Substitutions in a nanobody designed against a DUF3168 protein

The target is the DUF3168 domain-containing protein from Alistipes indistinctus: MLRETLTATIEKAAITEGYAFHTGFAYRINNGIAKFPAAWLLPVRIIAVEGRRDGYLTYQMTLYLMHLDKKPRPESRERQWAELEIAALRILDNIYAGRQIFDIAKIGCTPAENSLTNYGETALKIECEVRMRFCPADSPLED

The starting nanobody, numbered sequentially rather than by an antibody scheme, is: EVQLVESGGGVVQPGGSLRLSCVASRITYILFFMAWYRQTPGNQRDWLATISYLGRTYYADSVKGRFTVSRDNAKNTVYLQMNSLRPEDTALYYCRDPSGDYWGQGTLVTVSS

Structure prediction before any mutation:
């Protein structure tokens, strides 16, 4: 299934960059983080379906990357966001190379000003649209 | 919002080379992926190459080994070096910003004796 293929691709991409991978709705983040650095994927959703013969599904992706600094200093937050931005770019590269990924569009990377957890993490929100190739072989119900 | 302008197209003999440029302006977000496409009359635009902000490159099989994509992030410019050109490479060449789904107006490449 394309949804599972996309989620597995994102998971692999995050783990490759050293992030513990998690998924679920945002309200679960505070109690759901196993360890830092952490990646948290919100449920992906279909936002467009295109094509009659060569079909594409566009998913909206929201992925949080989170670091917890053991020795926080005022200037260290800018450094942490810069490190998270580099990790975000590497994760996006890894996703783009994934099976059935046609395109990644409308990429935004936004530093989080408010904590997602009680741990005092520094967080970056990645938002994008991932266009997936639809292939008849990925349709388990068709012959 | 983002404006893309291609240049460097022209007429070249088979076996020749051209270098295309795409300059981006009015940028309000990260230009993470930049891509090159081409189109012949009556056909859809064909993907050729993509380059990421970190410099990782991806190529269509039809141009792999002949075309090289590169970028200069300081100048917001993406390049397509085309070598060993064939008549089949005759097309209108576009650059694309997938992040904002923007296209340039295209630059024409003609490969003919």
């Amino acid at each position: 299934m394309l949804r599972e293929t996309l989620t597995a691709t994102i998971e692999k991409a995050a783990i490759t960059e050293g992030y513990a991978f998690h998924t679920g709705f945002a309200y679960r983040i505070n109690n759901g983080i196993a360890k830092f650095p952490a990646a948290w994927l919100l449920p992906v959703r279909i936002i467009a379906v295109e094509g009659r013969r060569d079909g594409y599904l566009t998913y909206q992706m929201t992925l949080y990357l989170m670091h917890l600094d053991k020795k926080p200093r005022p200037e260290s937050r800018e450094r942490q966001w810069a490190e998270l931005e580099i990790a975000a770019l590497r994760i996006l590269d890894n996703i783009y190379a994934g099976r059935q990924i046609f395109d990644i569009a409308k990429i935004g990377c936004t530093p989080a000003e408010n904590s997602l957890t009680n741990y005092g993490e520094t967080a970056l929100k990645i938002e994008c649209e991932v266009r997936m190739r639809f292939c008849p072989a990925d349709s388990p119900l068709e012959d | 919002e983002v404006q893309l302008v291609e240049s460097g197209g022209g007429v070249v003999q088979p076996g020749g080379s051209l270098r295309l440029s795409c300059v981006a302006s009015r940028i309000t977000y990260i230009l993470f992926f930049m891509a090159w496409y081409r189109q012949t009359p009556g056909n859809q635009r064909d993907w050729l190459a993509t380059i990421s902000y970190l410099g990782r490159t991806y190529y269509a099989d039809s141009v792999k080994g002949r075309f090289t994509v590169s970028r200069d992030n300081a100048k917001n410019t993406v390049y397509l070096q085309m070598n060993s050109l064939r008549p089949e490479d005759t097309a209108l060449y576009y650059c694309r910003d997938p992040s904002g789904d923007y296209w340039g107006q295209g630059t024409l490449v003609t490969v003919s004796s």

All structures and effects on binding described here are computed predictions, not measurements.

Trial 1 makes the substitution S99T in the nanobody's CDR3, and predicted binding is weaker. Ser99 forms a backbone-to-backbone hydrogen bond with target Lys106. Threonine keeps that bond and, with an extra methyl group, also rests against target Lys106 and Ile107. These added contacts do not explain the decline. The starting sequence remains the working design.

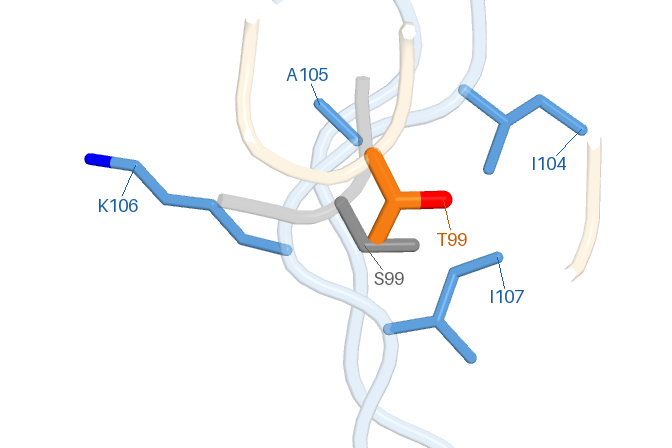
S99T beside target Lys106 and Ile107, with the old side chain in gray, the new one in orange and target residues in blue. In every panel, a dashed line is a polar contact in that particular model; only those that persist from model to model count as bonds in the text.

Trial 2 pairs S52K with Y53R in CDR2, and the variant is far less likely to bind, by the model. Binder Ser52 hydrogen-bonds to target Asp93, while Tyr53 only grazes target Leu89. The variant cannot be placed reliably, so its contacts are unknown. Lysine might seem a good partner for aspartate, but a long side chain may not fit where serine does. Neither substitution is kept.

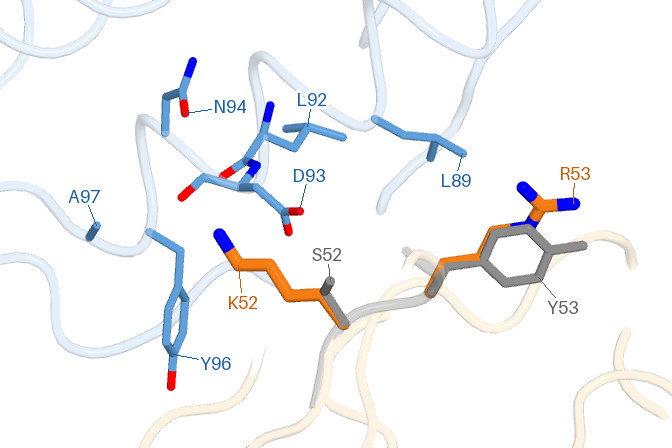
S52K and Y53R laid onto the earlier pose, near target Leu89, Asp93 and Tyr96.

Trial 3, Y58F in CDR2, is predicted to be beneficial. Tyr58 lies against target Tyr96 and Ala97 and hydrogen-bonds to the backbone of target Asp93. Phenylalanine gives up that bond but keeps the ring contacts, and elsewhere binder Phe32 loses its contact with Asp93. The ring seems to matter more than the hydroxyl, whose bond may not repay the cost of shedding water. Y58F enters the working design.

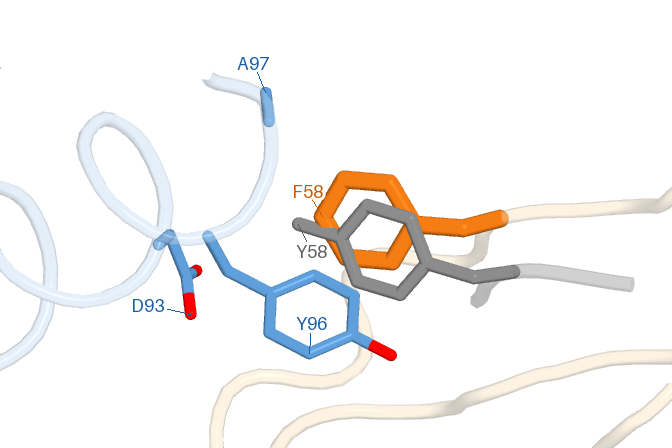
Y58F with target Asp93, Tyr96 and Ala97.

Trial 4 combines S52R and S99I, and predicted binding is much weaker. In the working design, Ser52 bonds to target Asp93 and Ser99 only brushes target Ala105 and Lys106. No dependable arrangement emerges for the variant. Crowding at position 52 is again plausible, although the isoleucine could also be responsible. Both are discarded.

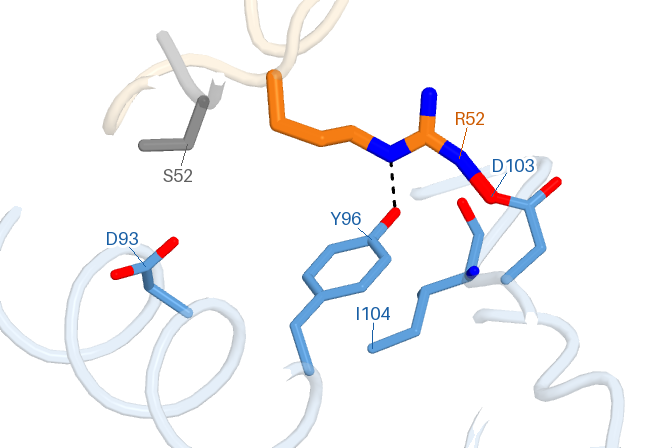
S52R with target Asp93, Tyr96, Asp103 and Ile104.

Trial 5 introduces F32I in CDR1 with Y53Q and F58W in CDR2, giving a design that is more likely to bind, by the model. Ile32 retains the phenylalanine's contacts with target Leu89 and Ile107 but loses Leu92. Gln53, like the tyrosine, hardly reaches Leu89. Trp58 still meets target Tyr96 and Ala97 and now extends to Asp93. Its broader ring may cover this helix better, but the gain cannot be assigned to any one substitution. All three are carried forward.

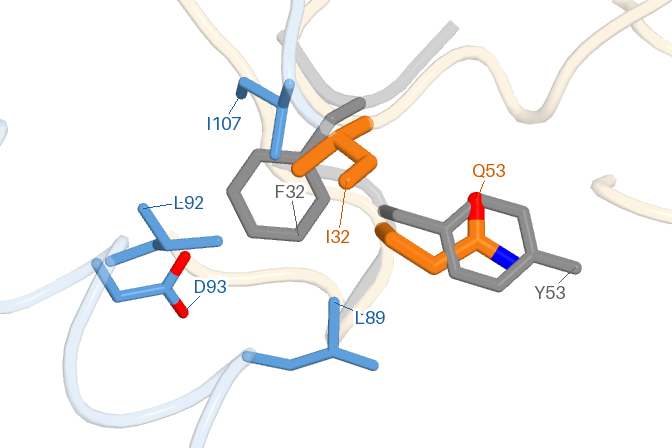
F32I and Y53Q with target Leu89, Leu92, Asp93 and Ile107.

Trial 6, R96H with P98E in CDR3, is predicted to be deleterious. Binder Arg96 forms a salt bridge with target Asp103, despite lying near the target's positive Arg131, whereas histidine makes no lasting contact. Glu98 touches Asp103 as the proline does, but brings a negative charge next to it. Trading attraction for repulsion at this aspartate probably accounts for the loss, and the pair is dropped.

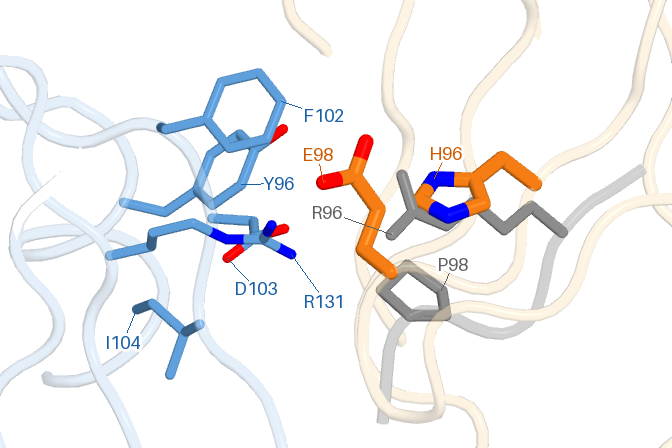
R96H and P98E with target Tyr96, Asp103 and Arg131.

Trial 7 makes P98Q and S99T, and predicted binding is stronger. Where Pro98 leans on target Asp103, Gln98 hydrogen-bonds to the backbone of target Ile104 and pairs its own backbone with that of Lys106. Thr99 keeps the serine's backbone bond to target Lys106, adds one to Ile107 and nestles against that residue. Elsewhere, binder Ile32 reaches target Leu92, binder Asp101 meets target Lys106, and binder Trp58 loses target Ala97.

Proline has no backbone NH to donate, so replacing it may let CDR3 pair more fully with the target's backbone. S99T alone is unfavorable in trial 1, which suggests that either glutamine drives the gain or threonine depends on its surroundings. Both join the working design.

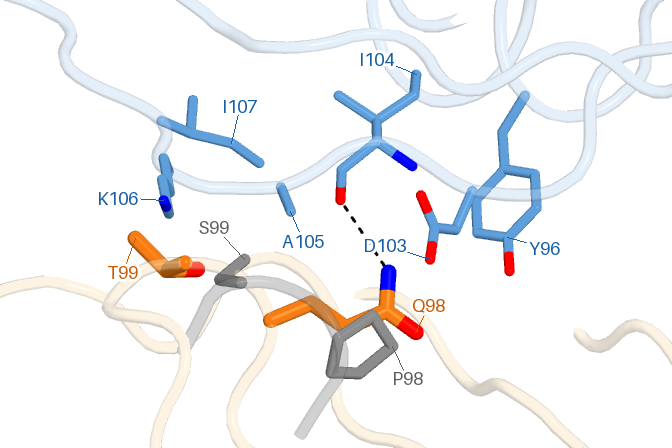
P98Q and S99T alongside target Asp103 through Ile107.

Trial 8 brings together S52D, R56K and T99I, and is predicted to be strongly deleterious. Beforehand, Ser52 bonds to target Asp93, Arg56 in CDR2 contacts Asp93 and hydrogen-bonds to target Asn94, and Thr99 pairs with the target's backbone. The variant's position is too uncertain to read contacts from. Repulsion between the new Asp52 and target Asp93 is one possible cause. The working design is unchanged.

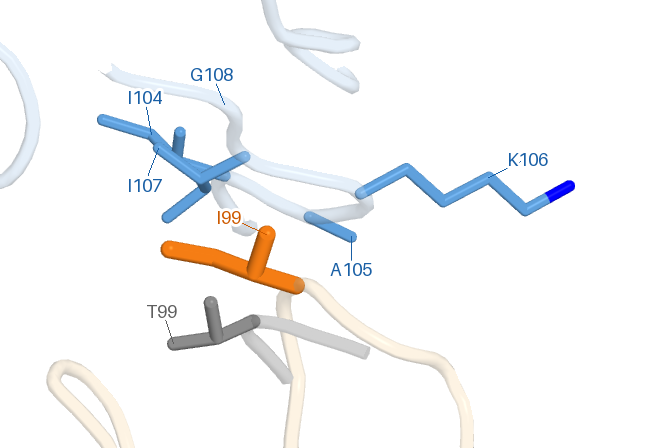
T99I laid onto the earlier pose, beside target Ile104 through Gly108.

Trial 9 applies I32R, R56M and T99N, and predicted binding falls sharply. The model finds no convincing complex to compare with the earlier contacts. Ile32 sits among target Leu89, Leu92 and Ile107, a nonpolar patch likely to suit a charged arginine poorly. Changing Arg56 and Thr99 may also disturb their contacts with target Asn94 and Ile107, respectively. None is retained.

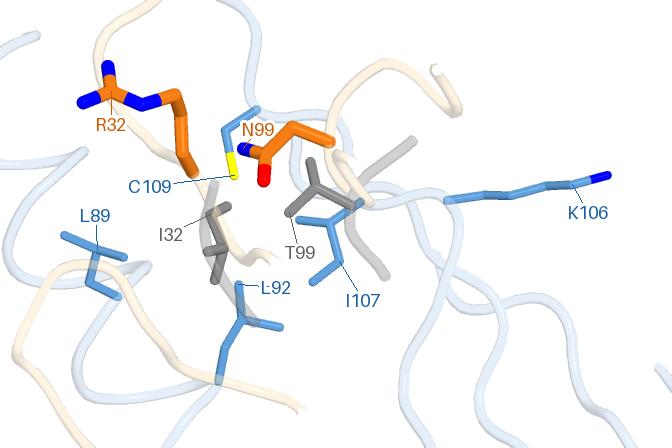
I32R and T99N with target Leu89, Leu92, Lys106 and Ile107.

Trial 10, R56S alone, is predicted to be neutral. Arginine's contact with target Asp93 and its bond to Asn94 give way to a hydrogen bond from serine to Asp93. Either the new bond compensates or this position contributes little. The working design keeps Arg56.

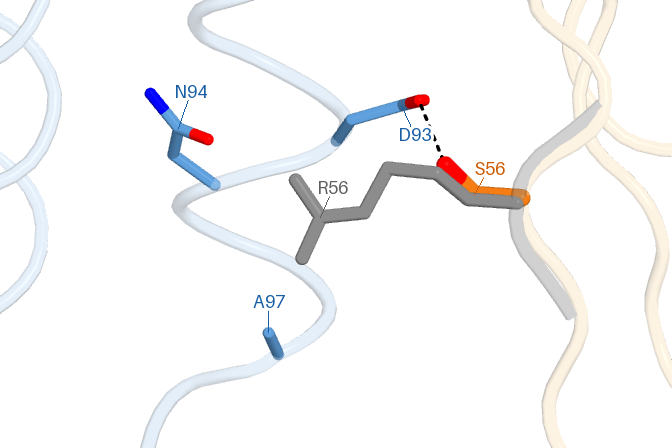
R56S with target Asp93, Asn94 and Ala97.

Trial 11 couples F33V in CDR1 with T99L, leaving the nanobody much less likely to bind, by the model. Phe33 fits against target Leu92, Tyr96, Ile104 and Ile107, bridging helix and strand, and Thr99 also touches Ile107. The variant has no trustworthy placement. Valine is probably too short to fill the ring's space, though leucine at 99 may share the blame. Both are set aside.

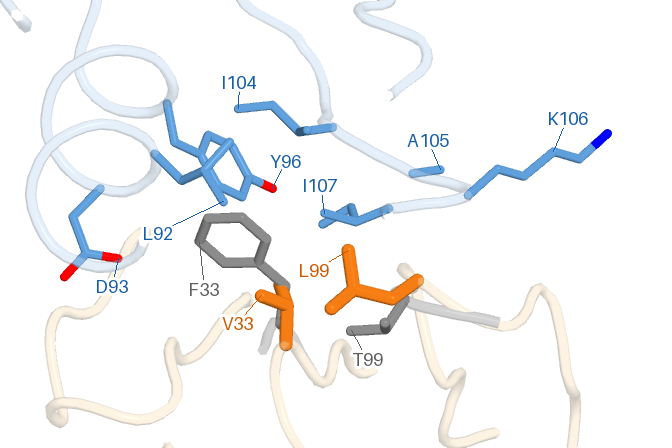
F33V and T99L laid onto the earlier pose, near target Leu92, Tyr96, Ile104 and Ile107.

Trial 12 makes L54V in CDR2, and predicted binding is far weaker. Leu54 presses against target Leu89 and Arg90, while valine, one carbon shorter, only skims Leu89 and Asp93. Reach appears to matter here, so even a conservative substitution can be costly. Leu54 stays.

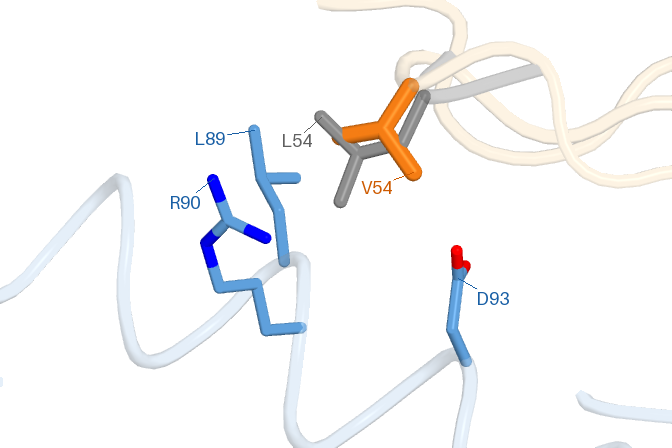
L54V with target Leu89, Arg90 and Asp93.

Trial 13, R56A, leaves predicted binding about the same. Alanine loses the bond to target Asn94 and scarcely contacts Asp93. Since its side chain offers no replacement bond, the arginine's interactions seem to be worth little overall. Arg56 remains in the working design.

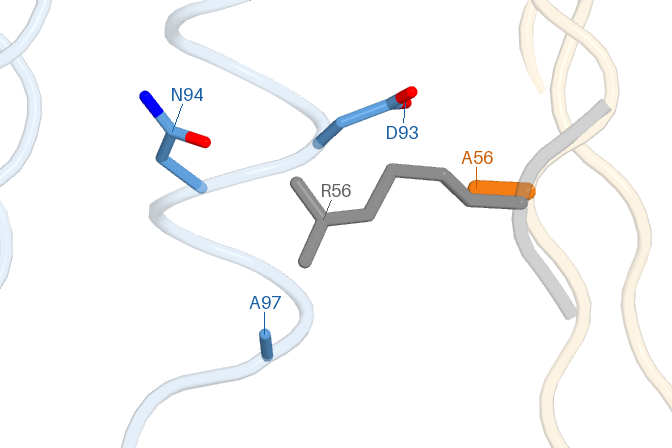
R56A with target Asp93, Asn94 and Ala97.

Trial 14 joins L54F to Q98G and is predicted to be highly deleterious. Phe54 keeps leucine's contacts with target Leu89 and Arg90. Gly98 preserves the backbone bond to target Lys106 but loses glutamine's bond to Ile104. Binder Asp101 gains a salt bridge with target Arg131, Trp58 exchanges target Asp93 for Ala97, and Ile32 loses target Leu92. The missing bond and a floppier CDR3 could explain the decline, as could a poorer fit of the ring at 54. Neither is adopted.

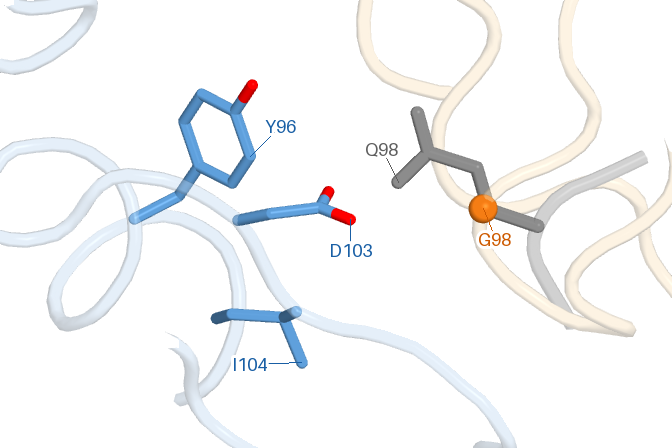
Q98G with target Tyr96, Asp103 and Ile104.

Trial 15 makes F33M and L54I, and by the model this variant is far less likely to bind. Phe33 occupies the nonpolar patch around target Tyr96 and Ile104, and Leu54 meets target Leu89 and Arg90. Their replacements cannot be located with confidence. Both are still hydrophobic, which suggests that shape matters at one or both sites. The pair is rejected.

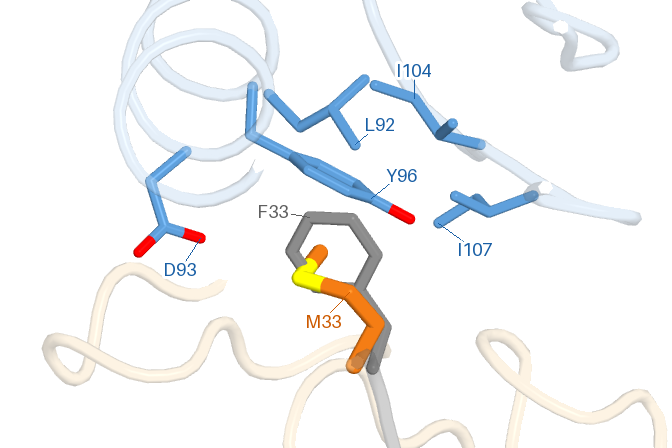
F33M with target Leu92, Tyr96, Ile104 and Ile107.

Trial 16 combines T50S, R56W and Q98M, and predicted binding weakens greatly. Thr50 in CDR2 both touches and hydrogen-bonds to target Tyr96, Arg56 bonds to target Asn94, and Gln98 to target Ile104. With no reliable structure for the variant, the causes are conjectural: serine lacks threonine's methyl group, tryptophan may crowd the helix, and methionine lacks glutamine's hydrogen-bonding amide. The working design stands.

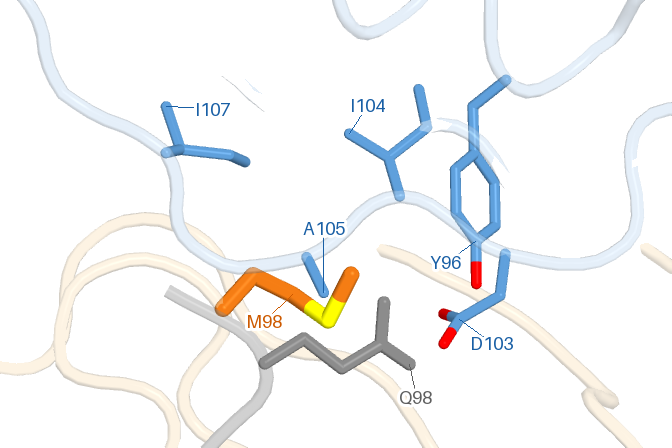
Q98M with target Asp103, Ile104, Ala105 and Ile107.

Trial 17, L54P, is predicted to be severely deleterious. Proline settles against target Asp93 and gives up leucine's contacts with Leu89 and Arg90. As with valine, losing that packing is a likely cause, and proline may also distort CDR2. Leucine is retained.

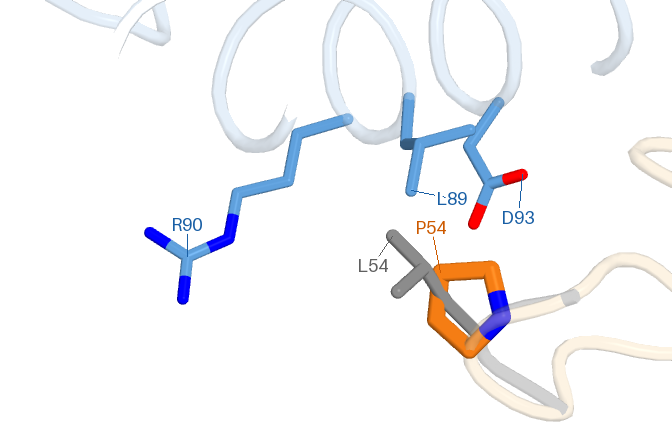
L54P with target Leu89, Arg90 and Asp93.

The best design overall carries F32I, Y53Q, Y58W, P98Q and S99T. Its interface is modelled with confidence, and its predicted binding is much stronger than that of the start. Its sequence is: EVQLVESGGGVVQPGGSLRLSCVASRITYILIFMAWYRQTPGNQRDWLATISQLGRTWYADSVKGRFTVSRDNAKNTVYLQMNSLRPEDTALYYCRDQTGDYWGQGTLVTVSS

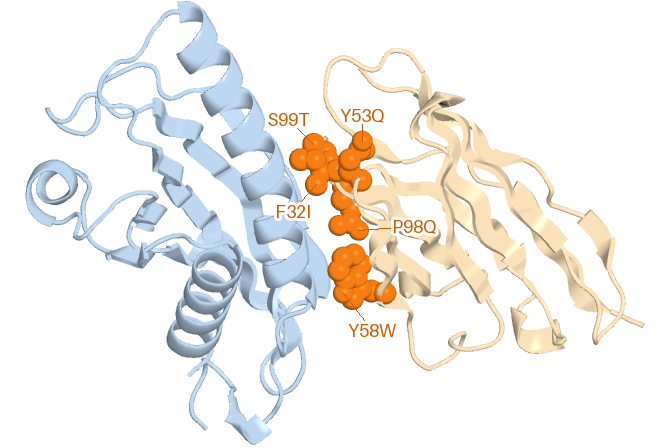
The final complex, with the target in pale blue, the binder in pale orange and side chains that differ from the start as orange spheres.

The predictions favor a binder that covers the target's nonpolar surface with well-fitting side chains. Binder Ile32 and Phe33 together cover target Leu89, Leu92, Tyr96, Ile104 and Ile107, and framework Trp47 meets target Phe102. Position 58 does well with phenylalanine or tryptophan against target Tyr96. The clearest preference is for leucine at 54, reaching target Leu89 and Arg90.

Among polar contacts, the predictions favor keeping the small hydroxyl-bearing Thr50 and Ser52 for target Tyr96 and Asp93, and a positive Arg96 for target Asp103. Gln98 and Thr99 are favored as a pair, bonding to the target's backbone at Ile104, Lys106 and Ile107. Binder position 56 tolerates serine or alanine.

The predictions argue directly against valine or proline at 54. Less certainly, because these substitutions come only in combinations, they also disfavor a charged residue at 32 or 52, loss of the ring at 33, an acid beside target Asp103, and replacement of Gln98 or Thr99.